Engineer: The target is a Roadblock/LAMTOR2 domain-containing protein from Flavobacteriales: MVDLNILVAETGADSGLIFSIDGILIESYNLEYDGNVAAMIGMILKMSLELSEDLNKGDLKQLMIKNCDGIVVANKDHNDNCIALLSKDLSKMGLLLRKMDTIFNN

The starting design is a 63-residue minibinder: VPASRPELRRLRRFLRFLRRLERRRDPGSGLYISFSDRRAGRADEEYGPPALIRILEDAIAAS

Predicted starting complex, target first:
């Protein structure tokens, strides 16, 4: 079991969530509008999976959304269980990516 | 194999989404996606916003 509190602390993220790819929130840490965020990230993950299926690119592993205000990193396992981490600090990008890769067996 | 009509609709929808996301963000902002092809044993492939748009444009044009 992933402990969101520990994961957020170790990566320096601001918040996190555990959700299904269908956008159903399971757990969140330090995040307002957590259900809406889970639904939005789930929708993007689904579109990315459909892209992979349509174009034969393999299995979806990770997505990242970044802009000048922050970064979201989300990973999916083989059972469509998802974890996302959010940070307002772009300098955390490398640590977020590495920790998520470690948890999801890269 | 040529894209089916439902596939083509999905590709066009995703392309519109990515173009809207890019237009409303700073340079270098947007969606990055990593895929793994377990069956082929290939290394992960990462695609950023220009590459995703190009892949979609090419797939639509080929159909």
């Amino acid at each position: 079991m992933v402990d969101l509190n520990i994961l957020v602390a170790e990566t320096g993220a601001d918040s996190g969530l555990i959700f299904s790819i269908d956008g159903i929130l399971i757990e969140s840490y330090n995040l307002e509008y957590d259900g809406n965020v889970a639904a939005m990230i789930g929708m993007i993950l689904k579109m990315s999976l459909e892209l992979s299926e349509d174009l034969n690119k393999g299995d979806l592993k990770q997505l990242m959304i970044k802009n000048c205000d922050g970064i979201v990193v989300a990973n999916k396992d083989h059972n469509d269980n998802c974890i996302a981490l959010l940070s307002k600090d772009l300098s955390k990008m490398g640590l977020l990516l590495r920790k998520m890769d470690t948890i999801f067996n890269n | 194999v040529p894209a089916s009509r439902p596939e083509l609709r999905r590709l066009r929808r995703f392309l519109r989404f990515l173009r809207r996301l890019e237009r409303r963000r700073d340079p270098g902002s947007g969606l990055y996606i990593s895929f793994s092809d377990r069956r082929a044993g290939r290394a992960d492939e990462e695609y950023g916003p220009p590459a995703l748009i190009r892949i979609l444009e090419d797939a639509i044009a080929a159909s």

Where do they meet?

Analyst: Every structure and outcome here comes from computation, not measurement. The site comprises a target helix running from M43 to L55, a short loop, and a strand from D59 to N67. The binder lays its first helix against that helix and pairs its first strand with that strand.

Engineer: The first step makes F to R at position 17 and S to K at position 29. Would binding suffer?

Analyst: Yes, it is predicted to suffer, and no reliable pose emerges. Binder F17 covers target I44 and M47, a greasy patch that plausibly suits arginine poorly. Binder S29, beside target N67, changes too, so the cause is unsettled.

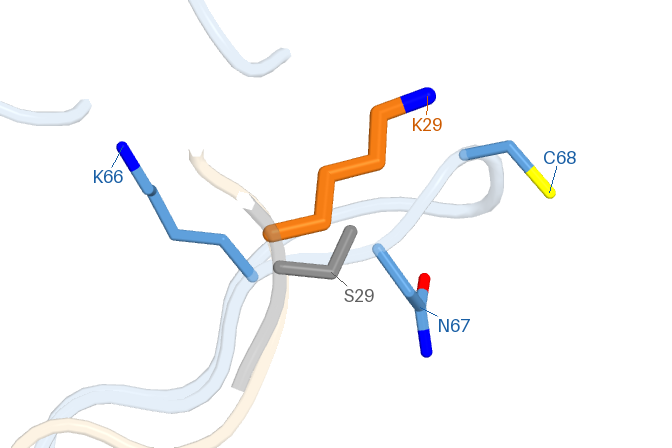
S to K at position 29 near target K66, N67 and C68, with the old side chain gray, the new orange and target residues blue. Only one of the repeated predictions is pictured each time, with dashes for its possible hydrogen bonds; the discussion ignores those that don't recur across predictions.

Engineer: Does S to N at position 29, with F to E at position 35, outperform the incumbent?

Analyst: No, it underperforms in the prediction, again without a trustworthy pose. Binder F35 lies against target S52, K57, D59 and L60. Glutamate would bring negative charge near D59 and the nonpolar L60, a possible cause, though the asparagine may contribute.

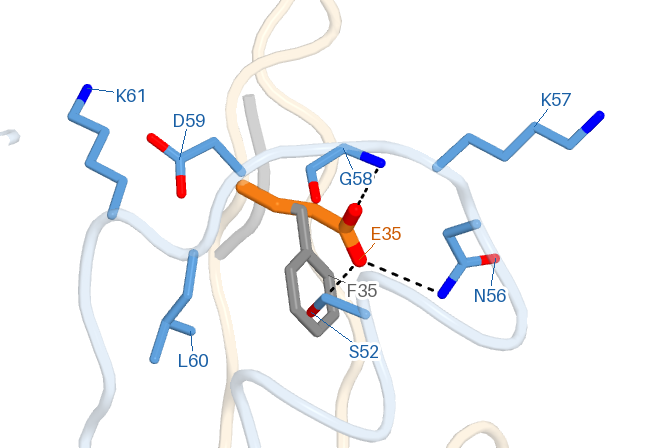
F to E at position 35, with target S52, K57, D59 and L60.

Engineer: What happens with E to Y at position 7 and L to M at position 31?

Analyst: Predicted binding goes down, and the binder's placement is uncertain. Its E7 sits by target D54, and its L31 against target I44 and L63. Removing a like charge should help, so tyrosine's bulk or methionine's flexibility may be the problem.

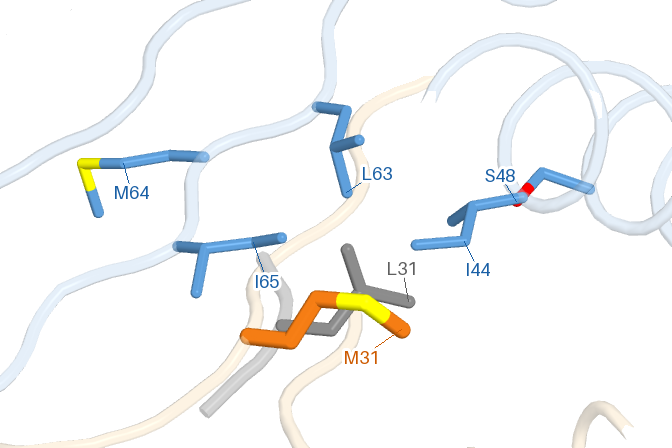
L to M at position 31, with target I44, L63 and I65.

Engineer: Do Y to V at position 32 and F to I at position 35 strengthen binding?

Analyst: No, modelled binding gets weaker, with no dependable pose. Valine and isoleucine suit strands, but offer less surface than the rings they replace, including binder Y32 over target M64 and K66. Their effects cannot be separated.

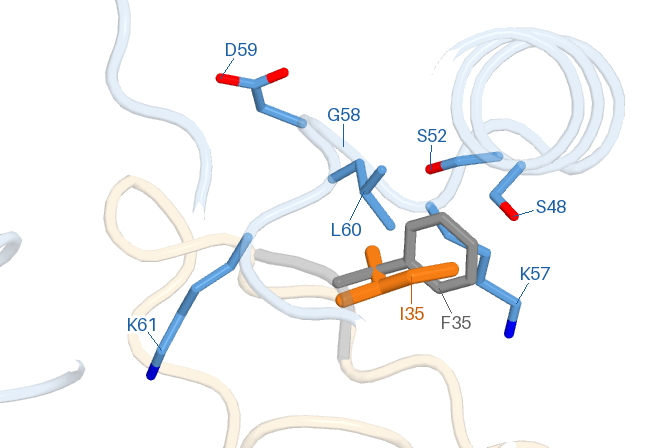
F to I at position 35, with target S52, K57, D59 and L60.

Engineer: Would E to Q at position 7 and E to R at position 46 change binding?

Analyst: Yes, it is expected to be stronger, and this becomes the incumbent. Binder Q7 hydrogen-bonds to target D54, replacing a meeting of negative charges. Binder R46, on the second strand, hydrogen-bonds to target Q62, where glutamate had no steady contact. Either could help, as could a new backbone bond from binder G28 to target K66.

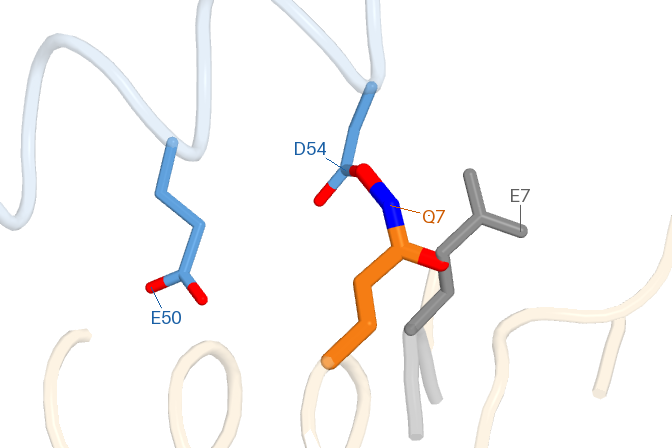
E to Q at position 7, with target E50 and D54.

Engineer: With S to T at position 34 and P to I at position 49, would binding suffer?

Analyst: No, predicted binding improves greatly, and both edits stay. Binder T34 keeps the backbone bonds to target K61 and Q62 and now leans on K61. Position 49 has no steady target contact either way, but replacing proline may settle the second helix, whose I55 and A59 now reach target K57 and L55, respectively. Threonine's liking for strands may also count. The gain comes despite lost hydrogen bonds to target K66 and C68.

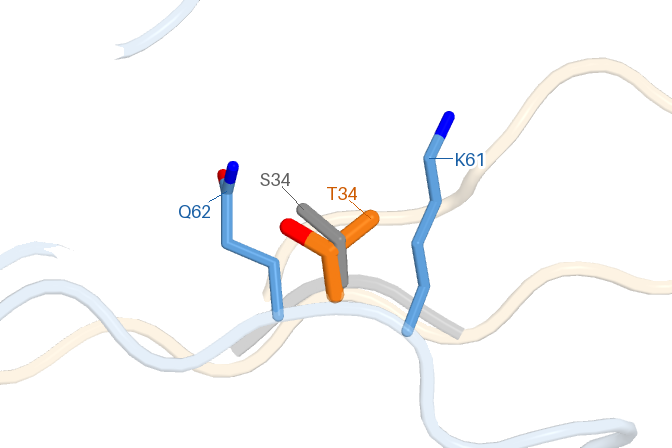
S to T at position 34, with target K61 and Q62.

Engineer: Does P to R at position 6, with S to D at position 36, beat the incumbent?

Analyst: No, it is predicted to underperform, and the contacts do not explain why. Position 6 stays off the target, while binder D36 keeps serine's backbone bond to target D59 and its contact with K61. Aspartate is a poor strand former and adds like charge near D59, which may matter.

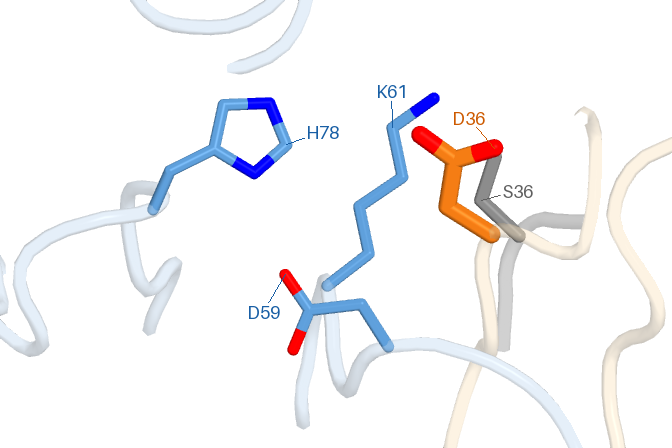
S to D at position 36, with target D59, K61 and H78.

Engineer: What happens with L to W at position 31 and F to V at position 35?

Analyst: Computed binding drops sharply. Binder W31 keeps target I44 and I65 but loses L63, suggesting that the ring fits badly. Binder V35 loses target S52. This step alone cannot divide the blame.

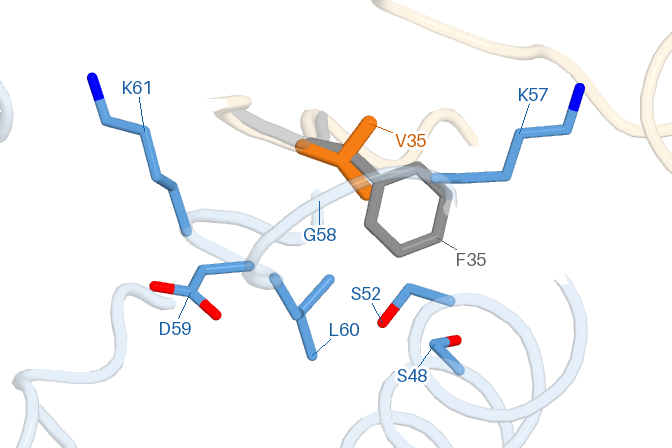
F to V at position 35, with target S52, K57, D59 and L60.

Engineer: Do A to L at position 3 and S to T at position 4 strengthen binding?

Analyst: Yes, in the model they do, giving a new incumbent. Binder L3 reaches target D54 and L55, which alanine did not, and binder L11 adds contact with target L51 and D54. Binder T4 has no steady contact, so the extra nonpolar cover from leucine is the likelier explanation.

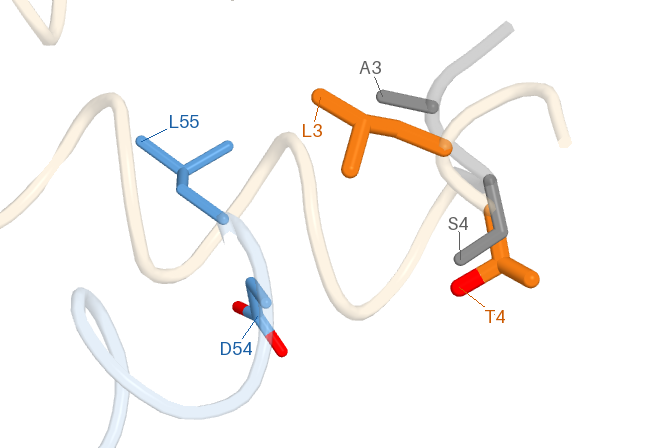
A to L at position 3 and S to T at position 4, with target D54 and L55.

Engineer: Would S to D at position 36 and I to A at position 55 make a difference?

Analyst: Yes, predicted binding is weaker. Binder D36 retains its backbone bond but loses target K61. Alanine gives up isoleucine's contact with target K57 and only grazes target L55. Aspartate at 36 has now featured in two losses, though never alone.

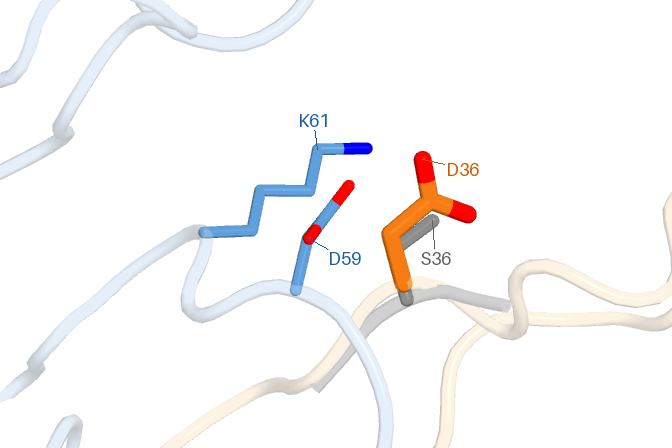
S to D at position 36, with target D59 and K61.

Engineer: Would F to M at position 35 and S to V at position 36 hurt binding?

Analyst: No, it is expected to hold steady, so the incumbent stays. Binder M35 keeps target L51, S52 and K57 while losing D59 and L60. Binder V36 preserves serine's contacts, consistent with a position that works mainly through its backbone.

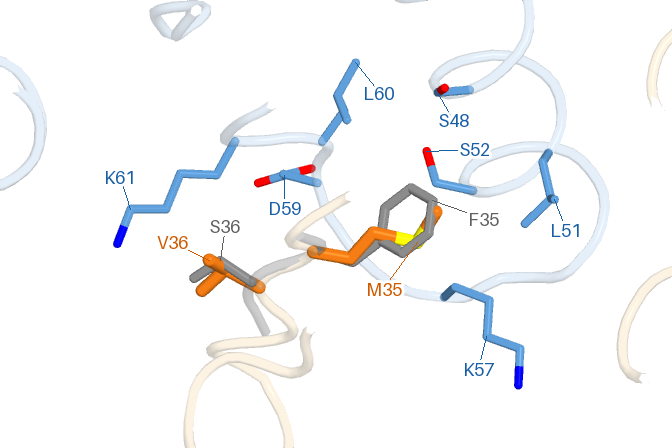
F to M at position 35 and S to V at position 36, with target L51, S52, K57, D59 and K61.

Engineer: Does Y to F at position 32, with F to M at position 35, outperform the incumbent?

Analyst: No, they perform alike in the prediction, and neither edit is kept. Binder F32 loses target K66 but still covers M64 and bonds to its backbone, so tyrosine's hydroxyl seems dispensable. Methionine again appears adequate at 35.

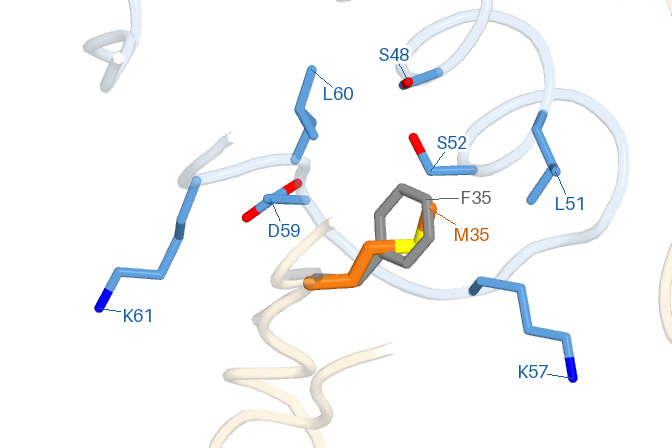
F to M at position 35, with target L51, S52 and K57.

Engineer: What happens with Q to N at position 7 and F to V at position 14?

Analyst: Predicted binding falls a long way. Binder N7 still hydrogen-bonds to target D54. Binder V14 keeps target M47 and L51 but loses S48, and binder L3 and L11 both let go of target L55. Shrinking the ring, with a residue that helices dislike, probably loosens the whole helix contact, though asparagine may share the blame.

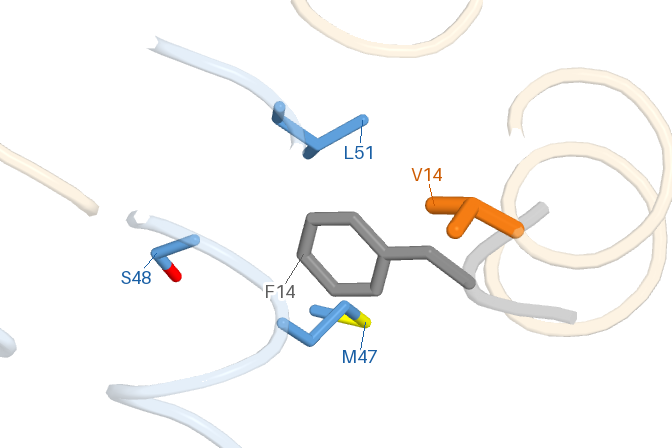
F to V at position 14, with target M47, S48 and L51.

Engineer: Do F to V at position 35 and D to S at position 44 strengthen binding?

Analyst: No, modelled binding stays about the same, as does the incumbent. Binder V35 loses target L51 and S52, while binder I33 picks up target L60, perhaps compensating. Serine drops the salt bridge to target K61 at little apparent cost. Valine's tolerance here points toward tryptophan at 31 as the cause of that earlier sharp drop.

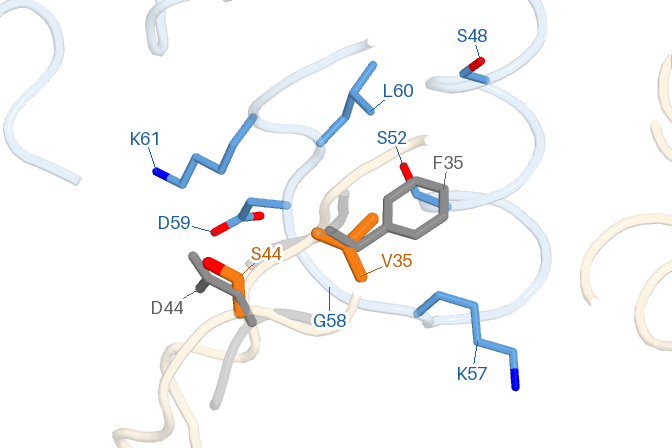
F to V at position 35 and D to S at position 44, with target S52, K57, L60 and K61.

Engineer: Would Q to L at position 7 and L to A at position 11 alter binding?

Analyst: Yes, it is computed to be weaker. Binder L7 touches target D54 but cannot hydrogen-bond to it. Binder A11 loses leucine's contacts with target L51, D54 and L55. Both losses could matter.

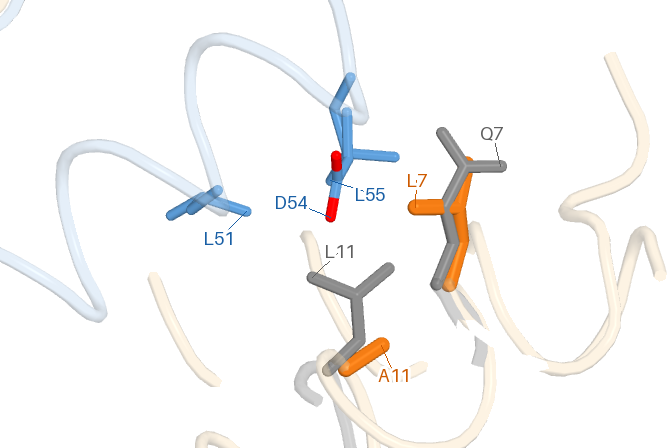
Q to L at position 7 and L to A at position 11, with target L51, D54 and L55.

Engineer: With D to P at position 26 and L to I at position 56, would binding suffer?

Analyst: No, the prediction holds steady and the incumbent remains. Binder D26 only brushes target C68, so proline has little to lose. Binder I56 meets target L51 as leucine does.

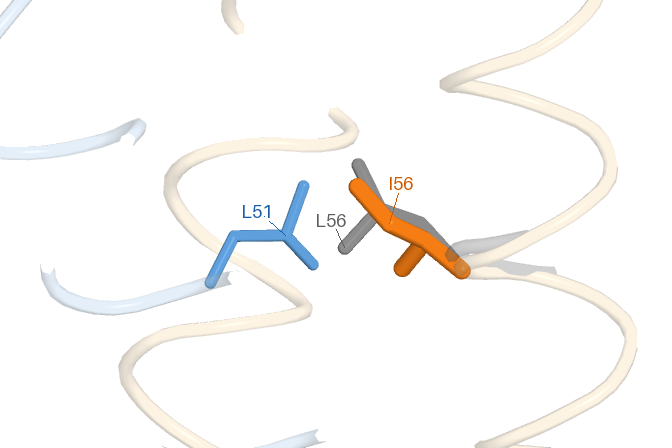
L to I at position 56, with target L51.

Engineer: Does P to R at position 6, with L to I at position 56, do better than the incumbent?

Analyst: No, they are predicted to perform alike, so nothing is carried forward. Binder I56 again meets target L51, and binder R6 stays clear of the target. Since arginine looks harmless here, its earlier loss more likely came from aspartate at 36.

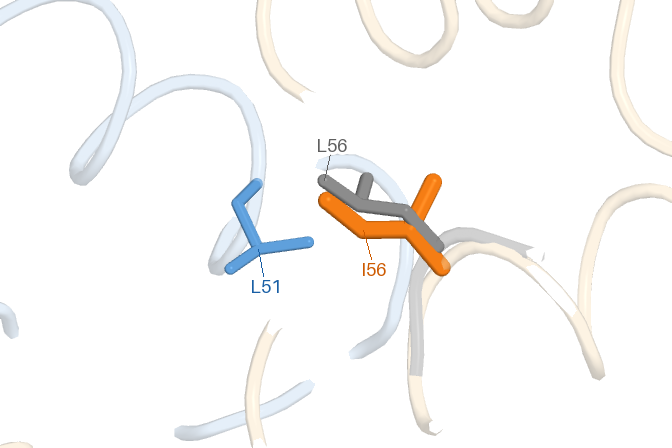
L to I at position 56, beside target L51.

Engineer: What happens with L to A at position 3 and S to N at position 36?

Analyst: Expected binding goes down. Binder A3 loses target D54 and L55, and binder L11 loses target L51 and D54, undoing earlier gains. Binder N36 keeps its backbone bond but loses target K61. Like aspartate, asparagine is weak in strands, so both edits may cost something.

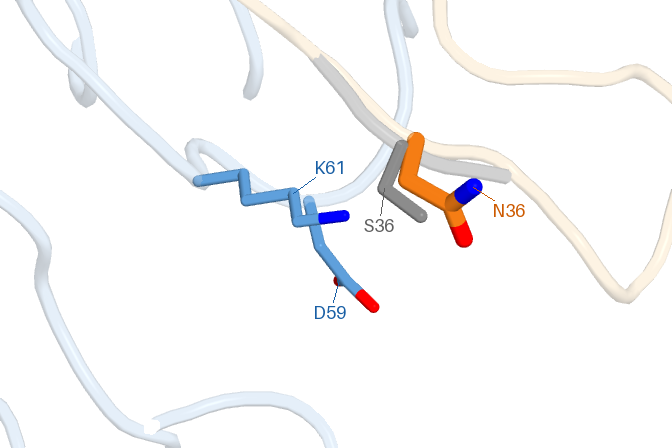
S to N at position 36, with target D59 and K61.

Engineer: Do Q to Y at position 7 and L to I at position 11 strengthen binding?

Analyst: No, predicted binding gets much weaker. Binder Y7 loses the hydrogen bond to target D54 and reaches target L55, which binder L3 no longer touches. Binder I11 loses target L51 and D54 and scarcely meets L55. Crowding by the ring and isoleucine's different branching are both plausible causes.

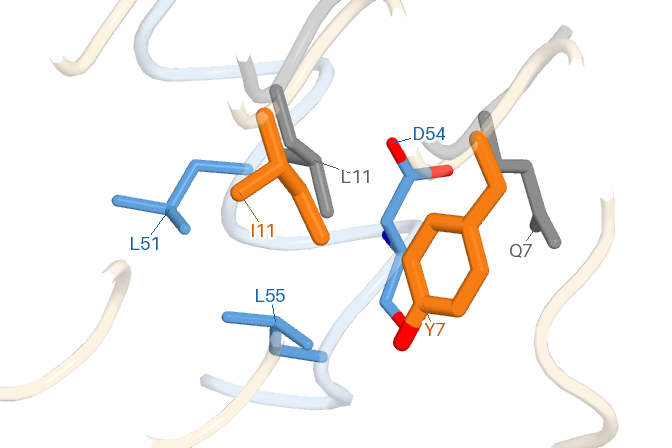
Q to Y at position 7 and L to I at position 11, with target L51, D54 and L55.

Engineer: Which design is best overall?

Analyst: The incumbent from step nine, which has a confidently modelled interface and is predicted to bind far better than the start. It carries L3, T4, Q7, T34, R46 and I49: VPLTRPQLRRLRRFLRFLRRLERRRDPGSGLYITFSDRRAGRADERYGIPALIRILEDAIAAS

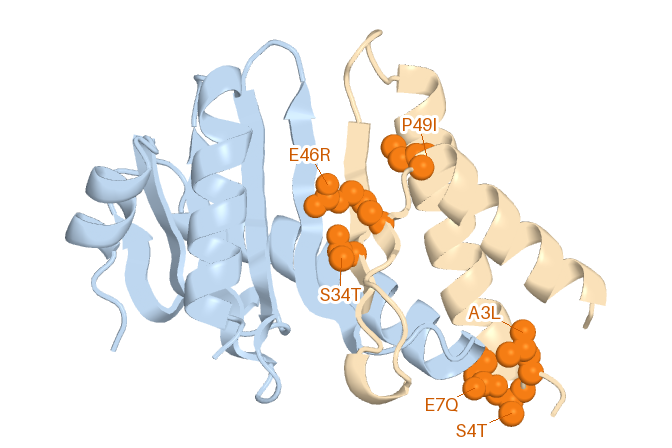
The final complex, with the target pale blue, the binder pale orange and side chains that differ from the start as orange spheres.

Engineer: What does this target want from a binder?

Analyst: The predictions favor nonpolar cover along the target helix: leucines at binder positions 3 and 11 around target L55, and phenylalanines at 14 and 17 over target M47 and its neighbors. They favor glutamine at 7 as a hydrogen-bond partner for target D54.

Along the target strand, they favor backbone pairing from binder positions 30 to 36, with leucine at 31, an aromatic at 32, threonine at 34, a nonpolar residue at 35 and serine or valine at 36. Arginine at 46 and isoleucine at 49 accompany gains.

Because edits come in pairs, individual assignments are inferences. With that caution, the predictions argue against smaller side chains at 3, 11, 14 or 55, isoleucine at 11, tyrosine at 7, tryptophan at 31, charge at 17 or 35, and aspartate or asparagine at 36.